Client: The target is a STAS/SEC14 domain-containing protein from Hymenobacteraceae.

Target sequence: MLAQEQSTVLQFGQASLRLVYDAKNGWIYGDWIGVHSLNSIQKGMNTLLEWIQQTGASKYLSDNTNIVGGWNTANEWLADVWTPLAVDAGMRYVAHVLAPGIFGQMSMEALEPQINNMVTLQLFDSIEDAQHWLSEQ

Starting minibinder: MDELFEGYDLEEEIEEFEKYLKAFAEFLEDEDGENEEDIKELEEQAFEYLRIIIKLFEFKYKLFQ

Computed backbone of the complex, before any changes:
Amino acid sequence: MLAQEQSTVLQFGQASLRLVYDAKNGWIYGDWIGVHSLNSIQKGMNTLLEWIQQTGASKYLSDNTNIVGGWNTANEWLADVWTPLAVDAGMRYVAHVLAPGIFGQMSMEALEPQINNMVTLQLFDSIEDAQHWLSEQ
Amino acid sequence: MDELFEGYDLEEEIEEFEKYLKAFAEFLEDEDGENEEDIKELEEQAFEYLRIIIKLFEFKYKLFQ
């Protein structure tokens, strides 16, 4: 454990991303809040990439329980640009807590087949199950 | 297909769509004008979301089968 716990909030108007480096568990936690656009997703994910590079974390806990709407417009960029960079930086495991609404869930289900050959991705209905699974990887 | 809509509750999804519309309205009220692309994107998402709600309605009542 070379890094201390860190947290920040990126604000995108009424939407935000809270990033926490959980040094005890050795993962980065992202709490996606509100409605996001391609632009806000790119900014948030690029900050996450910087944290992966700085910490060497191989595990990301993606929390969409507070997200509203979907992000289908970002899936091409996430799969073709962001995910390869994150894998090169050392990301291996993603636990994703599903959005409450169909639109957000469909966005993730559309993304999954595009990235599942690069990372080990698991989808969850609860943060507790996601944390447990991620701790075992 | 109908398989995609299994497990989703129409009334709950209408509530989620209402949250989206409220967030969109707040986005429009934010006069930071630099977000024209984001506004167009969110408008397109609103239409796509509405189409999904319509399909859930059709699925629930077995319309056009």

Consultant: The complexes are computed models, and every binding outcome is a prediction drawn from them, not a measurement.

Client: How do E to D at position 13 and Y to W at position 20 affect binding strength?

Consultant: Predicted binding decreases. In the binder's second helix, the shorter D13 loses a hydrogen bond to the target's I102 backbone, while W20 keeps target V35 and V68 but loses G69. Either could be responsible.

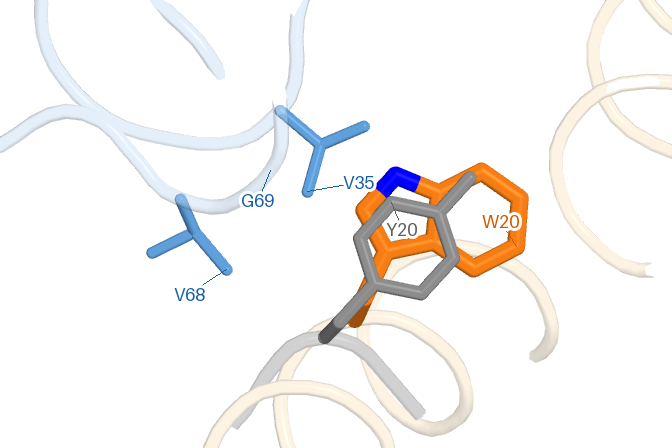
Y to W at position 20 near V35, V68 and G69, with the old side chain gray, the new orange and target residues blue. Dashes in these pictures mark polar contacts in a single prediction; the text goes by what most predictions agree on, which may be fewer bonds.

Client: Is binding better or worse with E to G at position 13 and E to R at position 41?

Consultant: Most likely far worse, with no reliable pose. The binder's third-helix E41 had hydrogen-bonded to target T73 and the L38 backbone. Arginine cannot accept such bonds, and glycine may destabilize the second helix.

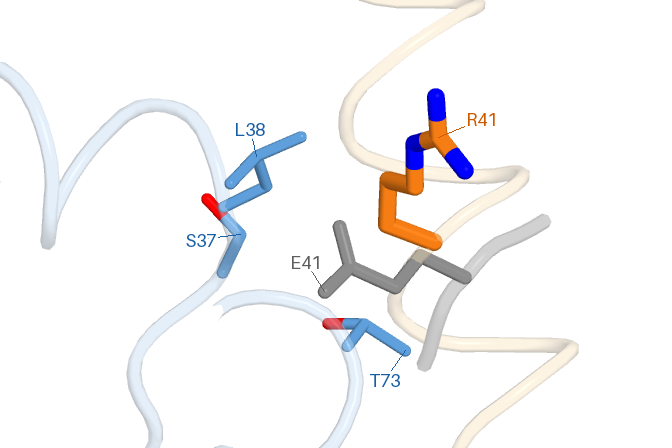
E to R at position 41, near target S37, L38 and T73.

Client: Do E to V at position 13 and E to D at position 48 weaken or strengthen the grip?

Consultant: Neither, in the prediction, so the start remains the best design so far. V13 trades its hydrogen bond for nonpolar contact with target I102 and F103. That may offset third-helix D48 letting go of target N72 and F103.

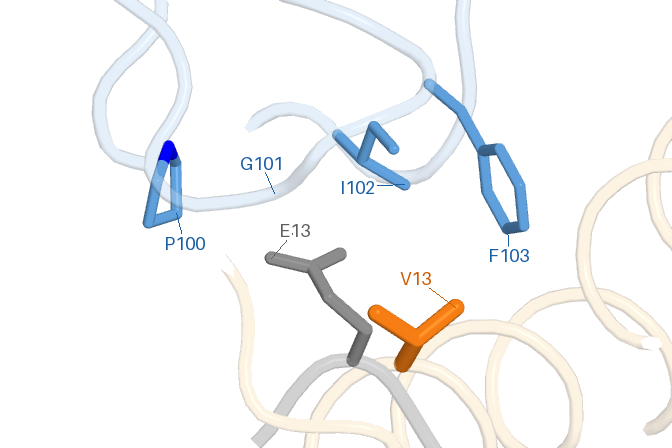
E to V at position 13, near target I102 and F103.

Client: What is the impact of F to M at position 5 and E to R at position 48?

Consultant: Modelled binding decreases. M5, in the first helix, still touches target I102, though without a ring. R48 keeps target F103 but loses the N72 hydrogen bond, a loss the previous variant tolerated, so that alone seems insufficient.

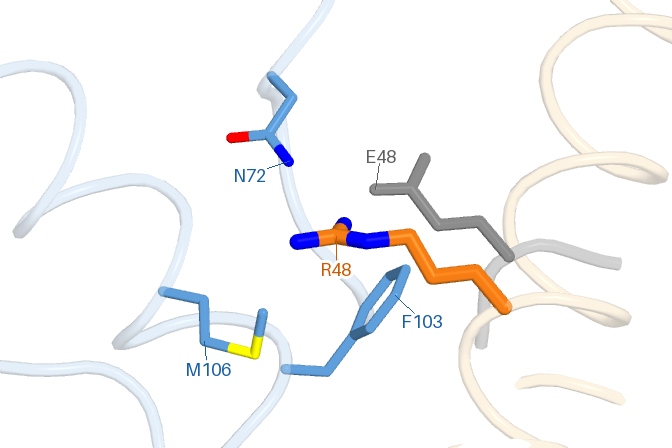
E to R at position 48, near target N72 and F103.

Client: Better or worse with D to T at position 30 and I to Q at position 52?

Consultant: Much worse, most likely, and the model finds no convincing pose. Second-helix D30 only grazed the target, whereas third-helix I52 nestled against target I102, F103 and M106. I suspect polar glutamine suits that greasy patch poorly.

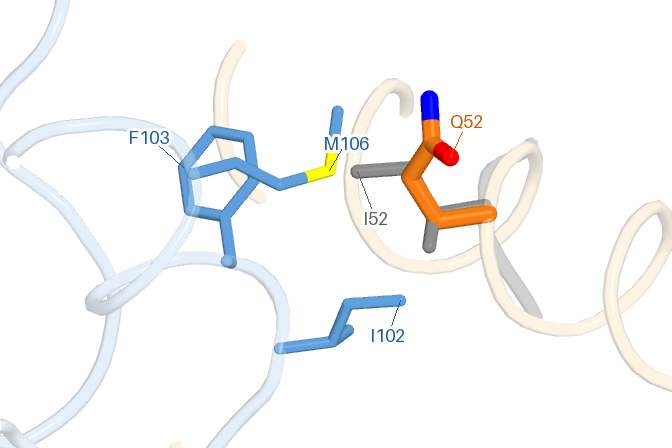
I to Q at position 52, near target I102, F103 and M106.

Client: What happens to the grip with Y to N at position 8 and E to R at position 41?

Consultant: It is predicted to weaken sharply, again without a dependable pose. The binder's loop residue Y8 had covered target I102 and hydrogen-bonded to Q105. R41 has now accompanied such a collapse twice, making it suspect, though it never appears alone.

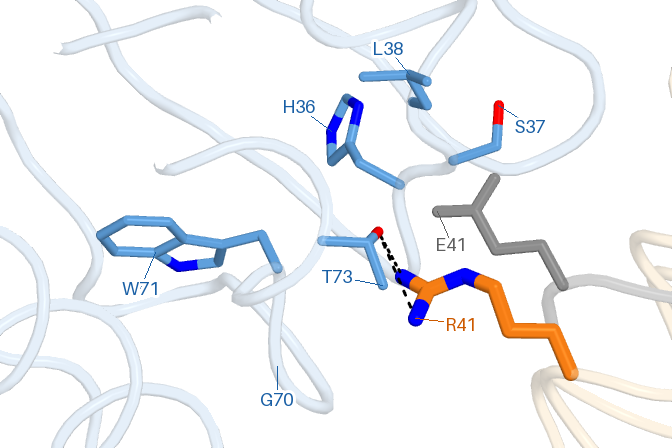
E to R at position 41, near target S37, L38 and T73.

Client: How do Y to W at position 8 and D to Y at position 38 affect binding?

Consultant: Computed binding decreases. W8 adds target G101 but loses the Q105 hydrogen bond. Third-helix Y38, replacing a marginal contact, bonds to the target's V35 backbone, while binder A23 and L42 lose V35. The added bulk may displace them.

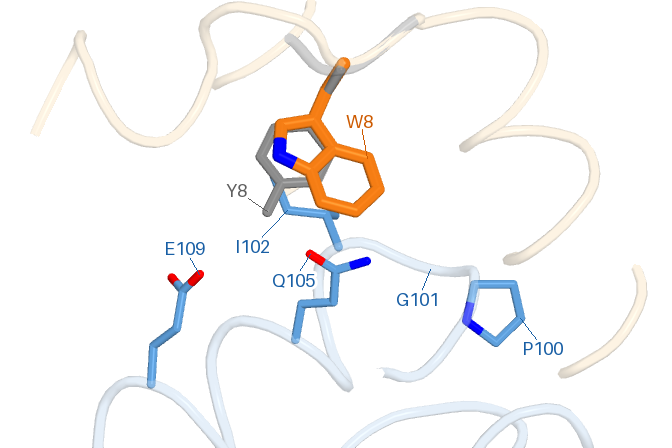
Y to W at position 8, near target G101, I102 and Q105.

Client: Is binding better or worse with L to D at position 4 and E to W at position 13?

Consultant: Probably worse. First-helix D4 gives up a faint contact with target I102. W13 reaches target I102, F103 and M106, but the binder shifts and its F5 leaves I102, suggesting that tryptophan is too large here.

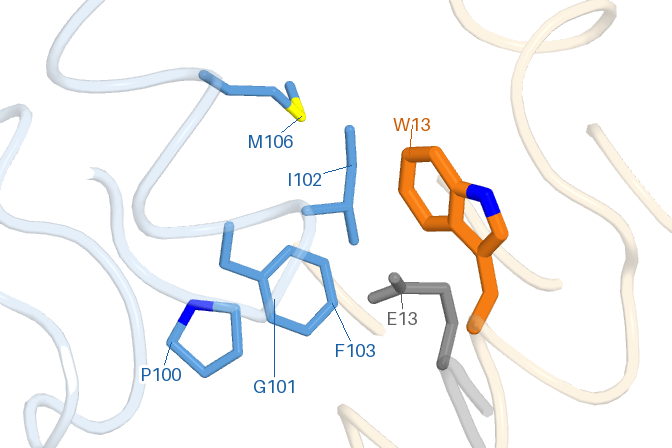
E to W at position 13, near target I102, F103 and M106.

Client: Do E to Y at position 16 and D to H at position 38 weaken or strengthen the grip?

Consultant: They are expected to weaken it. Second-helix Y16 adds target G101 to its P100 contact, and H38 settles against target S37. Binder E48 loses its bond to N72, but the contacts offer no clear explanation.

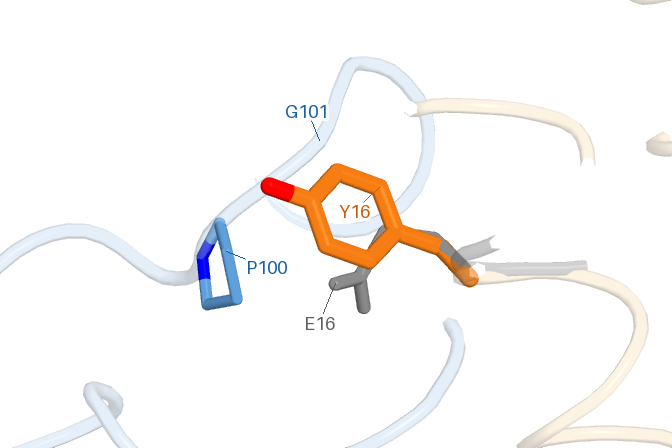
E to Y at position 16, near target P100 and G101.

Client: What is the impact of D to E at position 38 and Q to I at position 45?

Consultant: Predicted binding decreases. E38 hydrogen-bonds to target S37, and third-helix I45 adds target T73 to its F103 contact, while binder L42 loses V35. Perhaps isoleucine is a poor match for the polar groups nearby.

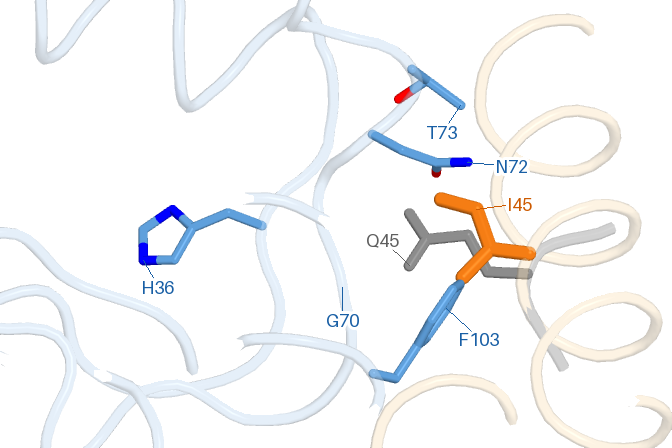
Q to I at position 45, near target T73 and F103.

Client: Better or worse with E to A at position 16 and L to I at position 56?

Consultant: Worse, most likely. A16 no longer reaches target P100, while third-helix I56 keeps target I102. New hydrogen bonds elsewhere, to target Q14 and G70, apparently do not compensate.

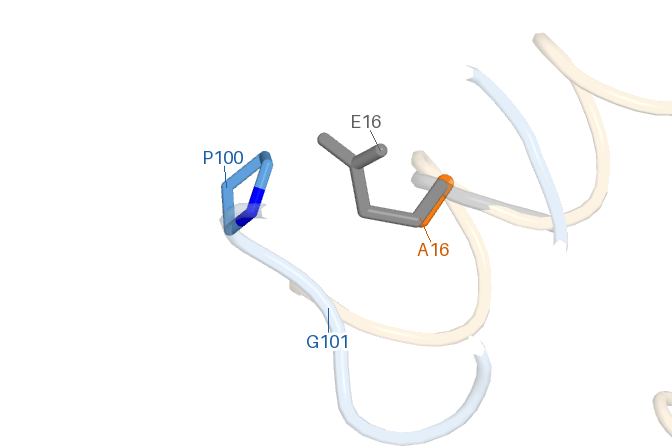
E to A at position 16, near target P100 and G101.

Client: How does the grip respond to E to V at position 13 and E to A at position 26?

Consultant: The modelled grip is essentially unchanged, so neither substitution is kept. V13 again lies against target I102 and F103, and binder E16 takes over the I102 backbone bond. Second-helix A26 still touches target Q14.

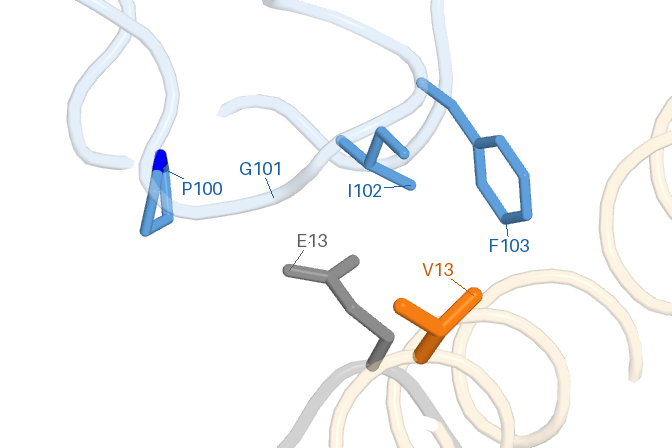
E to V at position 13, near target I102 and F103.

Client: How do Y to L at position 8 and E to N at position 41 affect binding?

Consultant: Computed binding decreases. L8 keeps target I102 but loses Q105. The shorter, neutral N41 merely touches target T73, without the hydrogen bonds to it and L38. Both substitutions plausibly sacrifice useful reach.

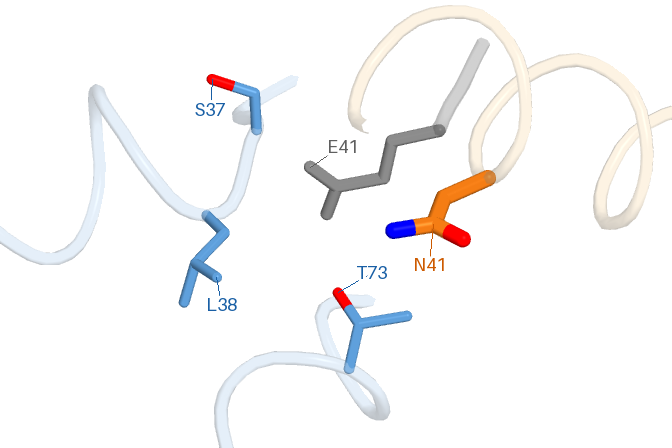
E to N at position 41, near target S37, L38 and T73.

Client: Is binding better or worse with E to T at both positions 16 and 26?

Consultant: Likely worse. T16 exchanges target P100 for F103, and T26 loses target Q14. Threonine's branching also suits helices poorly, which may contribute.

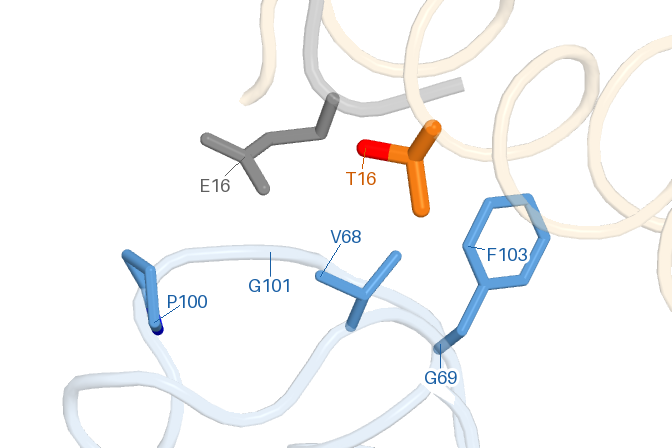
E to T at position 16, near target P100 and F103.

Client: Do F to Y at position 5 and D to T at position 38 weaken or strengthen the grip?

Consultant: Neither, according to the model, and the start stays. Y5 preserves a ring against target I102, and T38 only brushes target S37, much as aspartate did.

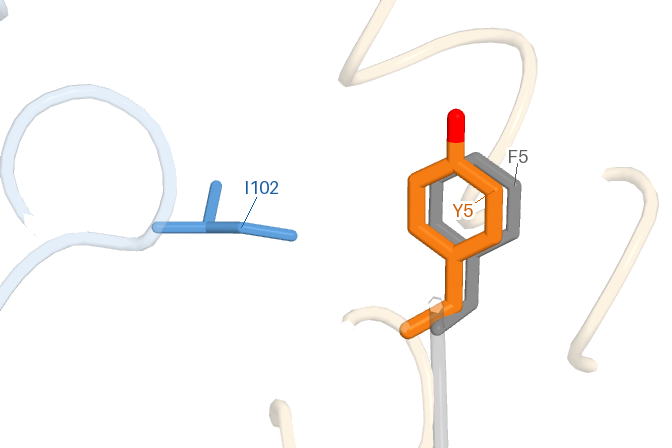
F to Y at position 5, near target I102.

Client: What is the impact of Y to F at both positions 8 and 20?

Consultant: Predicted binding increases, making this the best design so far. F8 loses the hydrogen bond to target Q105 but covers G101, I102 and Q105, while F20 retains target V35, V68 and G69. Binder M1 and L4 also settle onto target M106 and I102, respectively. These largely nonpolar surfaces may prefer rings without hydroxyls, though either substitution could account for the gain.

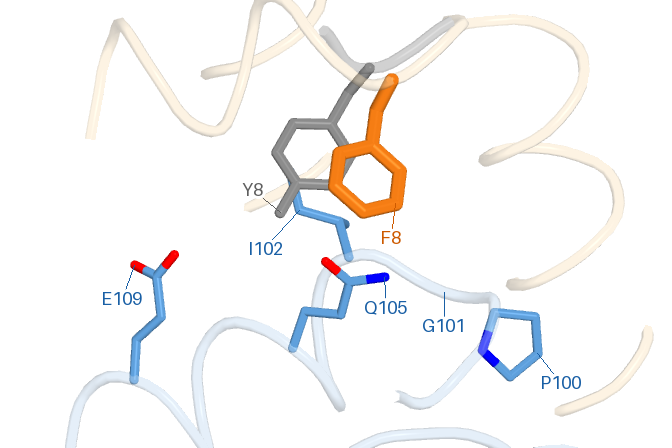
Y to F at position 8, near target G101, I102 and Q105.

Client: From that design, better or worse with Q to R at position 45 and I to V at position 52?

Consultant: Most likely neither, so both are dropped. R45 keeps the bond Q45 now makes to the target's H36 backbone and adds G70, but binder F20 loses V68. V52 preserves isoleucine's contacts, consistent with a need for nonpolar character there.

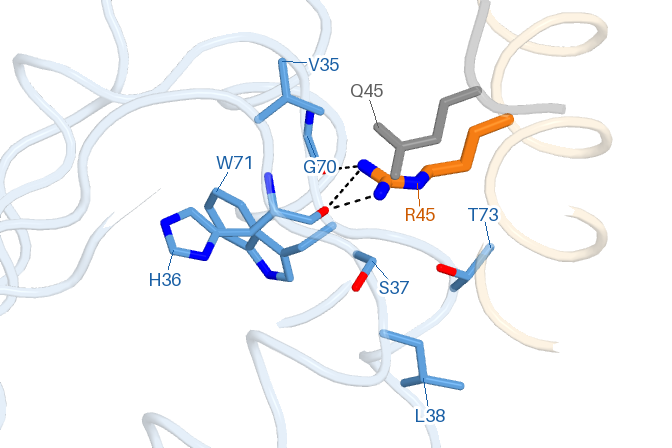
Q to R at position 45, near target H36, G70 and T73.

Client: What do E to H at position 3 and G to K at position 7 do to the grip?

Consultant: They are predicted to strengthen it, and both join the best design so far. Neither first-helix position had a steady contact. Now H3 hydrogen-bonds to target E109, while K7 bonds to target Q105 and forms a salt bridge with D125. Together they appear to extend the interface onto an acidic edge.

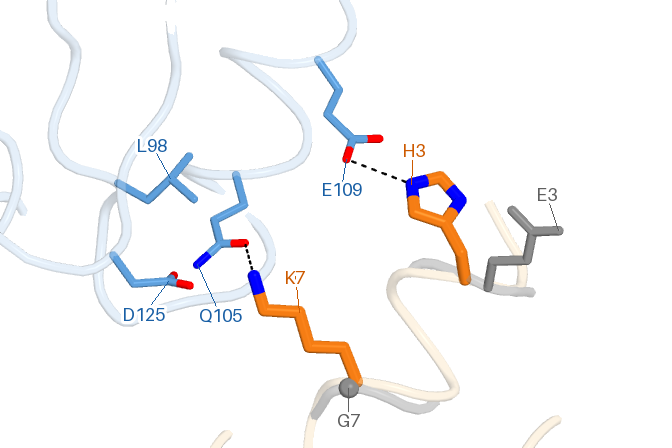
G to K at position 7 and E to H at position 3, near target Q105, E109 and D125.

Client: How do E to I at position 13 and G to Y at position 33 affect binding?

Consultant: Modelled binding is about the same, so neither is kept. I13 rests on target I102 and F103 as binder E16 inherits its backbone bond. Y33, in a loop, only skims target G13 and N39.

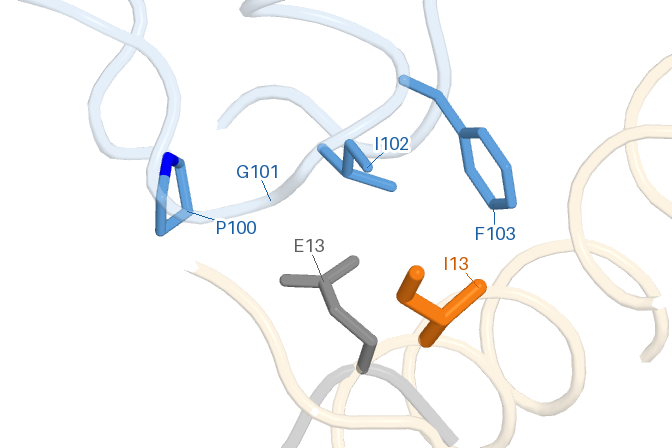
E to I at position 13, near target I102 and F103.

Client: Which design is best overall?

Consultant: The one carrying H3, K7, F8 and F20. It is predicted to bind far better than the start, with a confidently modelled interface.

Final sequence: MDHLFEKFDLEEEIEEFEKFLKAFAEFLEDEDGENEEDIKELEEQAFEYLRIIIKLFEFKYKLFQ

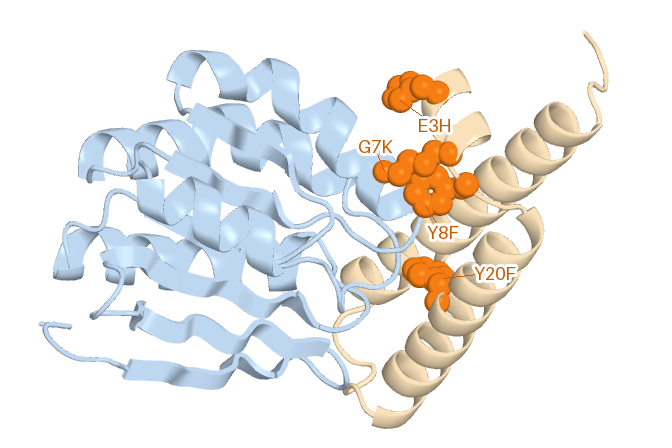
The final complex, with the target pale blue, the binder pale orange and side chains that differ from the start as orange spheres.

Client: What does this target want from a binder?

Consultant: The predictions favor nonpolar cover for target I102, F103 and M106, supplied by binder L4, F5, F8, Y49 and isoleucine or valine at 52. They favor F20 against target V35 and V68, and E41 accepting hydrogen bonds from target L38 and T73. At the edge, H3 and K7 complement target E109 and D125. Binder position 13 tolerates glutamate, valine or isoleucine.

On the binder, the predictions argue most against arginine at 41 and small or polar replacements at 8, along with glutamine at 52. Tryptophan at 8, 13 or 20 and replacing E16 also accompany weaker predicted binding. Since substitutions come in pairs, each of these individual preferences remains an inference.